Interviewer: The starting design is a 64-residue minibinder against the MmcQ protein.

Target sequence: MNRGELESFIVENFGVDADYPWARYPTHAVFRHGDNRKWFALIMDVPRNRLGLQGAEPLAVLNVKCDPFLIGSLREEPGCFPAYHMSKDTWITVALDGSVADGMIAMLLDMSYQLTASKTRGSRTK

Starting binder: MKKIQEEVLEKYPELKEVYEKAKKKNPKEAAILMDDIVQAAANGGSKELLEELIEVFIKYVKSQ

The predicted pose of the binder on its target:
Amino acid sequence: MNRGELESFIVENFGVDADYPWARYPTHAVFRHGDNRKWFALIMDVPRNRLGLQGAEPLAVLNVKCDPFLIGSLREEPGCFPAYHMSKDTWITVALDGSVADGMIAMLLDMSYQLTASKTRGSRTK
Amino acid sequence: MKKIQEEVLEKYPELKEVYEKAKKKNPKEAAILMDDIVQAAANGGSKELLEELIEVFIKYVKSQ
Repeated sequence: MNRGELESFIVENFGVDADYPWARYPTHAVFRHGDNRKWFALIMDVPRNRLGLQGAEPLAVLNVKCDPFLIGSLREEPGCFPAYHMSKDTWITVALDGSVADGMIAMLLDMSYQLTASKTRGSRTK
Repeated sequence: MKKIQEEVLEKYPELKEVYEKAKKKNPKEAAILMDDIVQAAANGGSKELLEELIEVFIKYVKSQ
């Protein structure tokens, strides 16, 4: 799944549009719950070498909140990394270059969405 | 969140001054912009990520 496909997927499946709060990083997108405004997904362009990869060209990545119990194993998966710009204890970074299966990305998004949802909204929307 | 907000305001004195001015003119918008700064801090946001949100807030107030 690439960045454009992911943005469309989030709009269609979670019903929220991206916000762009960083002026110096105009492509850094945030997706938040409408009710509590908590962030559940961030999309960034990150130089590949900042993730330990070869090259300096930008790579689109997804940051999601992750169950602390799962984070150690998940960041060992191909295309998954210790969180960039976010707490490495509770977030994970995922490459949007096709190295991670679409079903894995969808699962990670749903996990982050549930972890950040209000108790009331967990029963309201879907 | 109030404790995190206090810590950020103590660390960034220009933000504190700007926030007090913004609350007087447009308290709803000031709260929205401050909430993003607090969320970045609460989620372990890098200095680069946090300080850019602070700069956006300062520029917003100057544009009022």

How does it sit?

Designer: The structures, like every gain, loss or neutral effect here, are computational estimates, not measurements. On binder helix 3, Asp36 forms a salt bridge with target Arg32 and joins Gln39 and Ala40 around target Trp39, while Asn43 hydrogen-bonds to target Trp91. Ser46, in the following loop, holds target His85. On helix 4, Leu49, Glu52 and Leu53 meet the target loop from Pro21 to Tyr25.

Interviewer: Is binding gained or reduced with leucine in place of Asn43, tyrosine in place of Glu52 and tryptophan in place of Leu53?

Designer: Sharply reduced, in the prediction, with no reliable placement on the target. Leucine cannot hydrogen-bond to target Trp91, and tyrosine cannot keep Glu52's salt bridge to target Arg24, but no single substitution can be blamed.

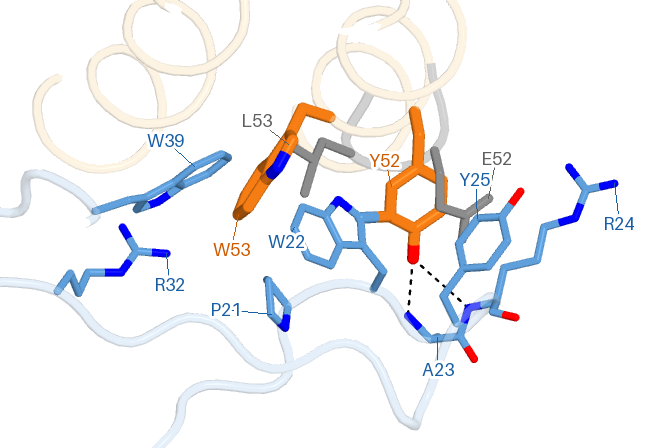
Tyrosine in place of Glu52 and tryptophan in place of Leu53 near target Trp22 and Arg24, with old side chains gray, new ones orange and target residues blue. These views use one predicted model apiece and draw its polar contacts as dashes; some don't hold up in repeat predictions, and the text doesn't count them.

Interviewer: If the starting design acquires isoleucine in place of Gln39 and methionine in place of Leu49, which way does binding move?

Designer: Far downward, by prediction. Gln39 hydrogen-bonds to the backbone of target Arg37 and Trp39, which isoleucine's side chain cannot do. Leu49 rests against target Trp22 and Met44. The new arrangement is uncertain, and either change could matter.

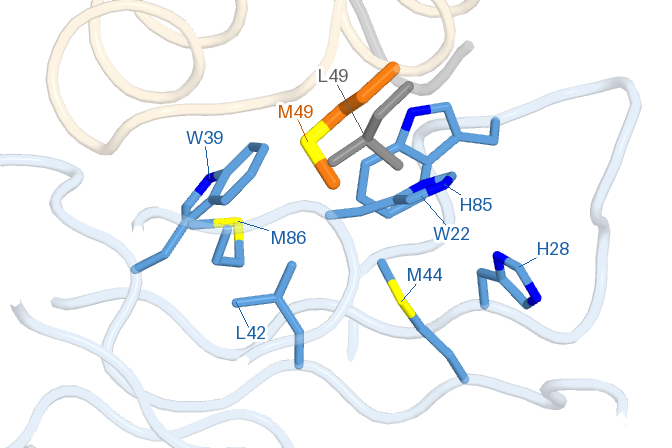
Methionine in place of Leu49, near target Trp22, Met44 and His85.

Interviewer: Is a design with leucine in place of Asp36, methionine in place of Asn43 and tyrosine in place of Leu53 a stronger binder?

Designer: No, it is predicted to be much weaker, with no dependable pose. It gives up the charge facing target Arg32 and the amide facing target Trp91, and adds bulk beside target Pro21. Any of these might contribute.

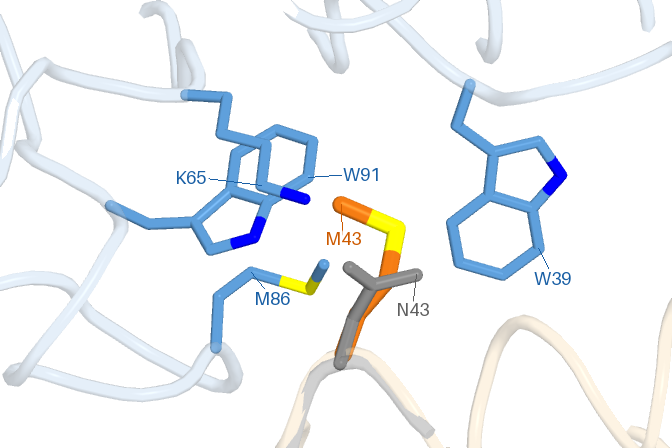
Methionine in place of Asn43, laid onto the starting pose near target Met86 and Trp91.

Interviewer: Do we gain or lose with lysine in place of Asn43, tyrosine in place of Leu49 and isoleucine in place of Leu53?

Designer: We lose heavily in computed binding, and the docking becomes unclear. Both leucines lie against target Trp22, so reshaping them may spoil that fit. Lysine may also be a poor substitute for a short, neutral amide.

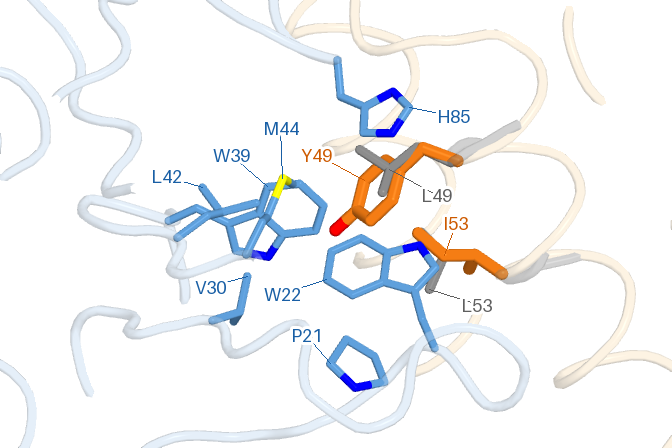
Tyrosine in place of Leu49 and isoleucine in place of Leu53, overlaid on the starting pose near target Pro21 and Trp22.

Interviewer: Suppose we have asparagine in place of Gln39 and tyrosine in place of Gly45. Where does binding go?

Designer: Steeply down, the prediction says, without a trustworthy structure to explain why. The shorter amide may not reach the target backbone. Gly45 only grazes target His85, but the binder's loop may need glycine's flexibility or small size.

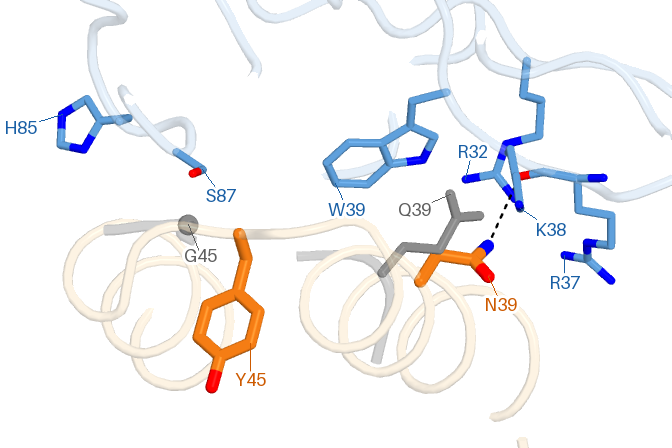
Asparagine in place of Gln39 and tyrosine in place of Gly45, near target Arg37, Trp39 and His85.

Interviewer: Does aspartate in place of Glu52 make a stronger binder?

Designer: Yes, stronger as modelled, and this becomes the current lead. Aspartate keeps the salt bridge to target Arg24 and the hydrogen bonds to the backbone of target Ala23 and Arg24. Binder Glu55 now pairs with that arginine too, and binder Leu49 trades target Met44 for Tyr25. The shorter acid plausibly holds this loop with less flexibility to give up.

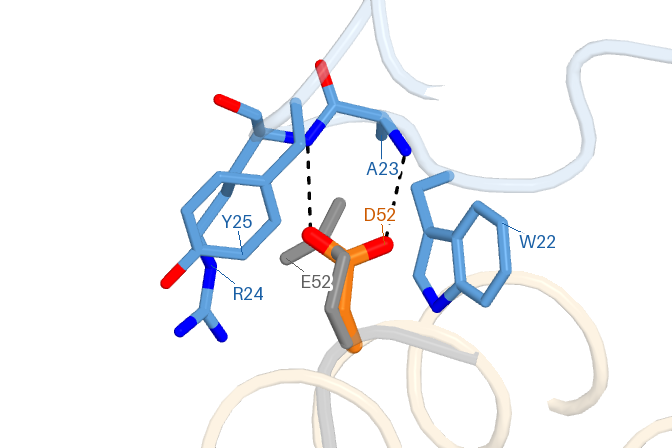
Aspartate in place of Glu52, beside target Trp22, Ala23, Arg24 and Tyr25.

Interviewer: Is binding gained or reduced with serine in place of Ala40?

Designer: Neither; predicted binding is about the same. Both small side chains touch target Trp39, and the hydroxyl adds no hydrogen bond to the target. The current lead keeps alanine.

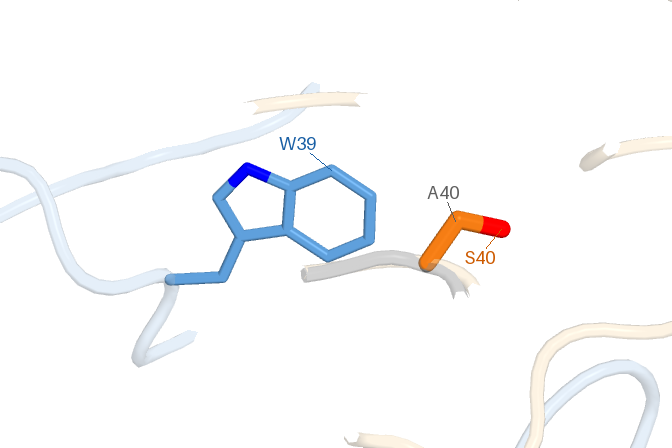
Serine in place of Ala40, beside target Trp39.

Interviewer: If that serine comes together with tryptophan in place of Gln39, which way does binding move?

Designer: Upward, by prediction, and both substitutions join the current lead. The binder's new tryptophan loses the hydrogen bond to target Arg37's backbone but keeps the one to target Trp39's. It lies against target Lys38 and Trp39 and extends to Thr116. Binder Ile32 and Asp35 now engage target Arg37, while binder Asn43 leaves target Met86 and hydrogen-bonds to target Lys65. Since serine alone is neutral, the broad aromatic ring is the likelier cause.

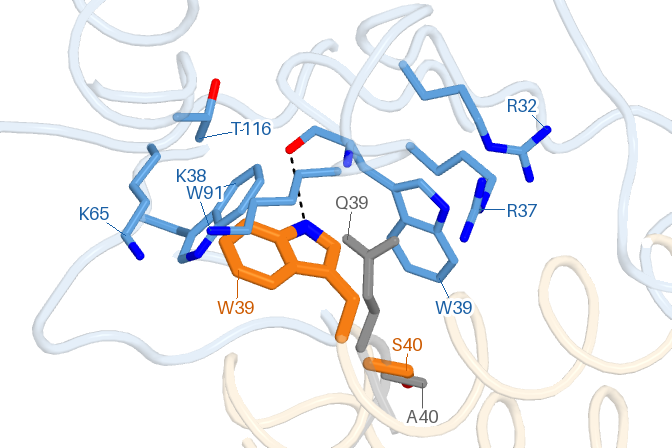
Tryptophan in place of Gln39 and serine in place of Ala40, near target Lys38, Trp39 and Thr116.

Interviewer: Is the design with just methionine in place of Leu49 stronger than the current lead?

Designer: No, it is computed to be about equivalent, so leucine stays. Methionine keeps the contacts with target Trp22, Tyr25 and His85 and adds His28. That tolerance casts suspicion on isoleucine at binder position 39 in the earlier pairing, although the surrounding sequence differs.

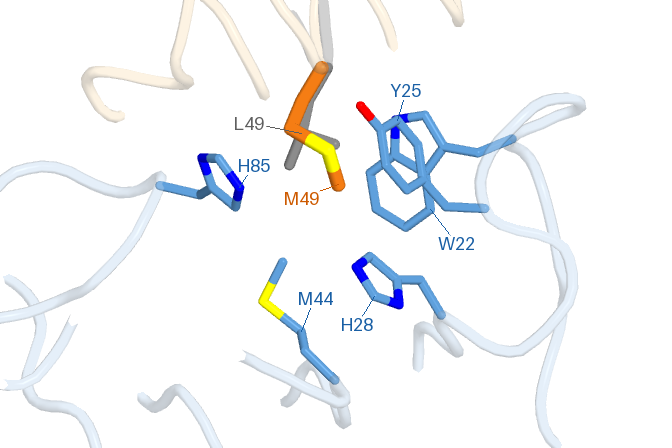
Methionine in place of Leu49, among target Trp22, Tyr25, His28 and His85.

Interviewer: Do we gain or lose by combining that methionine with phenylalanine in place of Ser40?

Designer: Neither, in the prediction, and the current lead stands. Phenylalanine reaches beyond target Trp39 to Trp22 and Met86, and methionine also touches target Met44. However, binder Asp35 loses its salt bridge to target Arg37, and binder Leu53 loses a contact it makes with target Trp39 in the current lead. The gains and losses may cancel.

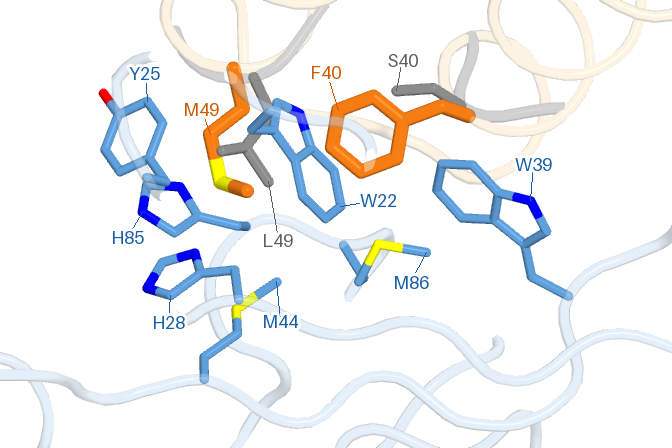
Methionine in place of Leu49 and phenylalanine in place of Ser40, near target Trp22, Trp39 and Met86.

Interviewer: Imagine tyrosine in place of the binder's Trp39, phenylalanine in place of Asn43 and glutamate in place of Asp52. Where does binding head?

Designer: Far lower, as computed, with no settled pose. This alters both positions linked to earlier gains and removes the amide that hydrogen-bonds to target Lys65 and Trp91. Their shares cannot be separated.

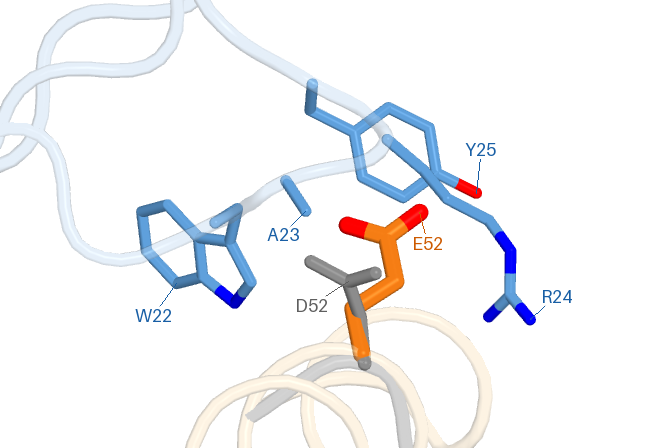
Glutamate in place of Asp52, laid onto the current lead's pose near target Ala23 and Arg24.

Interviewer: Is the binder stronger with proline in place of Glu48?

Designer: No, it is predicted to be far weaker, and its position becomes uncertain. Glu48, in helix 4, leans on target Tyr25. Proline could lose that contact or distort the backbone next to binder Leu49.

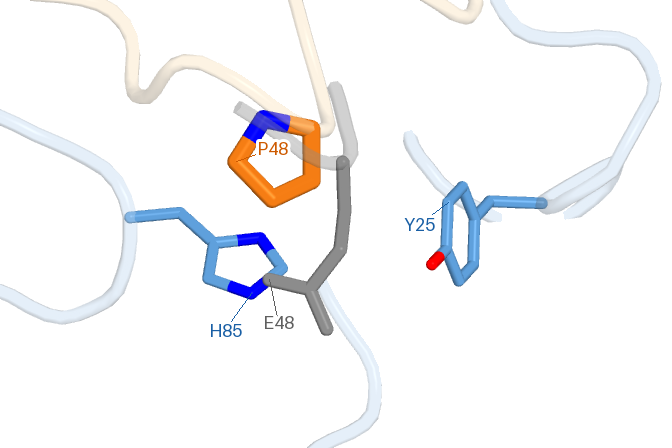
Proline in place of Glu48, near target Tyr25 and His85.

Interviewer: Is binding gained or reduced with phenylalanine in place of Leu15 and glutamine in place of the binder's Trp39?

Designer: Reduced, by prediction. Glutamine recovers its hydrogen bond to target Arg37's backbone but misses target Thr116. Binder Ile32, Asn43 and Leu53 also lose touch with target Arg37, Lys65 and Trp39, respectively. Neither residue at position 15 makes lasting contact with the target, so losing tryptophan is the likelier cause, though an effect on the fold remains possible.

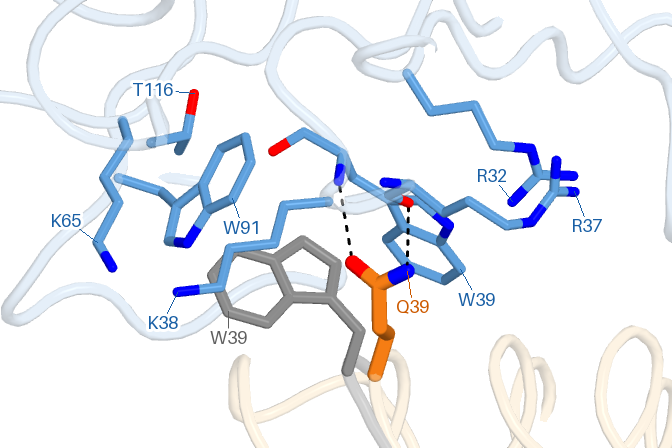
Glutamine in place of binder Trp39, near target Arg37, Lys38, Trp39 and Thr116.

Interviewer: If the current lead acquires valine in place of Leu53, which way does binding move?

Designer: Sharply down in the model, leaving no convincing pose. Leu53 nestles against target Pro21, Trp22 and Trp39. Valine is also hydrophobic, but it is shorter and less suited to helices, so it probably cannot fill that space as well.

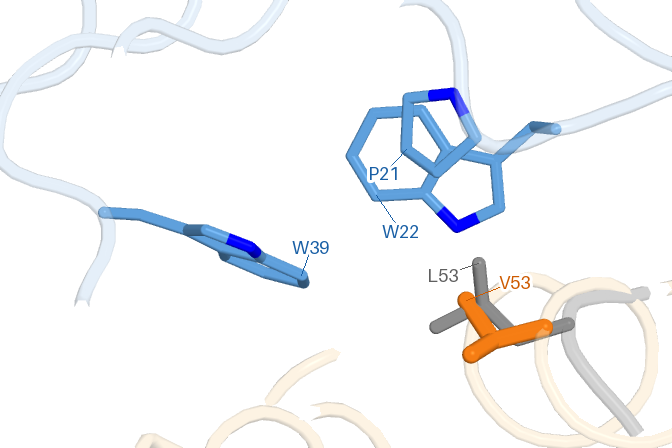
Valine in place of Leu53, near target Pro21, Trp22 and Trp39.

Interviewer: Is a design with lysine in place of Glu7, phenylalanine in place of Ile32 and alanine in place of Val61 stronger?

Designer: Yes, predicted binding improves, and all three enter the current lead. Phenylalanine touches target Arg37, as isoleucine does, and its ring may suit arginine's flat, charged group better. Positions 7 and 61 have no persistent target contact. The contacts don't settle which substitution helps.

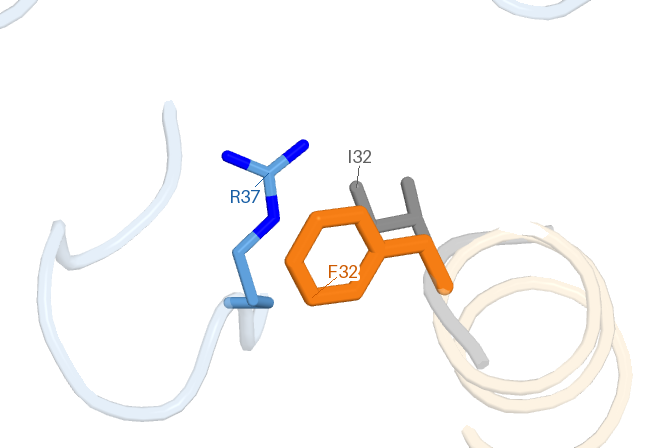
Phenylalanine in place of Ile32, beside target Arg37.

Interviewer: Do we gain or lose with serine in place of Asp36, alanine in place of Leu49 and methionine in place of Leu53?

Designer: We lose a great deal of predicted binding, and no clear pose emerges. Serine cannot form the salt bridge to target Arg32, alanine offers target Trp22 little surface, and methionine reshapes the neighboring contact. Each could play a part, and none is kept.

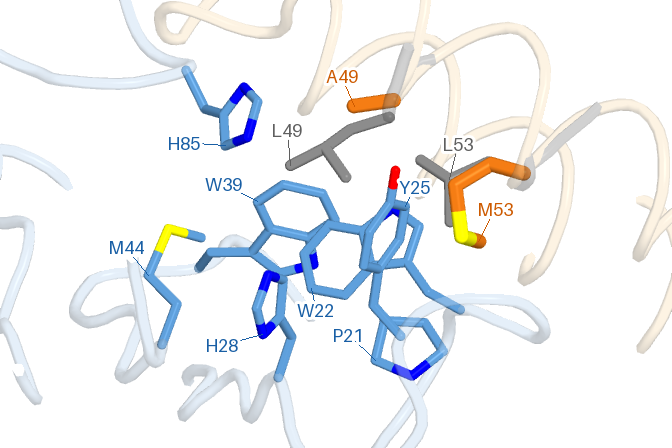
Alanine in place of Leu49 and methionine in place of Leu53, overlaid on the current lead's pose near target Pro21, Trp22 and Tyr25.

Interviewer: Which design is best overall?

Designer: The one carrying Lys7, Phe32, Trp39, Ser40, Asp52 and Ala61. It is predicted to bind far better than the start, with a confidently modelled interface.

Its sequence: MKKIQEKVLEKYPELKEVYEKAKKKNPKEAAFLMDDIVWSAANGGSKELLEDLIEVFIKYAKSQ

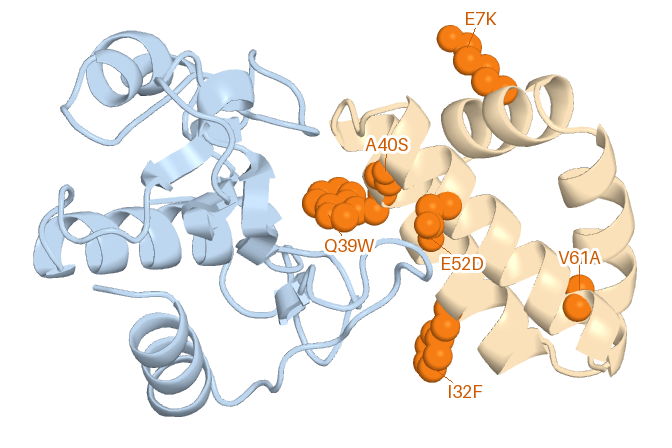
The whole final complex, with the target pale blue, the binder pale orange and side chains that differ from the start as orange spheres.

Interviewer: What does this target want from a binder?

Designer: On binder helix 3, the predictions favor tryptophan at 39, against target Lys38, Trp39 and Thr116. The favored designs also keep Asp36 for target Arg32 and Asn43 for target Lys65 and Trp91, though neither is ever substituted alone. Phenylalanine at 32 may help beside target Arg37, and position 40 accepts small or aromatic side chains.

On helix 4, they favor a short acid at 52 for target Arg24 and the adjoining backbone, leucine or methionine at 49 against target Trp22, and leucine at 53 against target Pro21, Trp22 and Trp39. They argue against valine at 53, proline at 48 and, less certainly, trading the polar anchors at 36, 43 and 52 for hydrophobic bulk.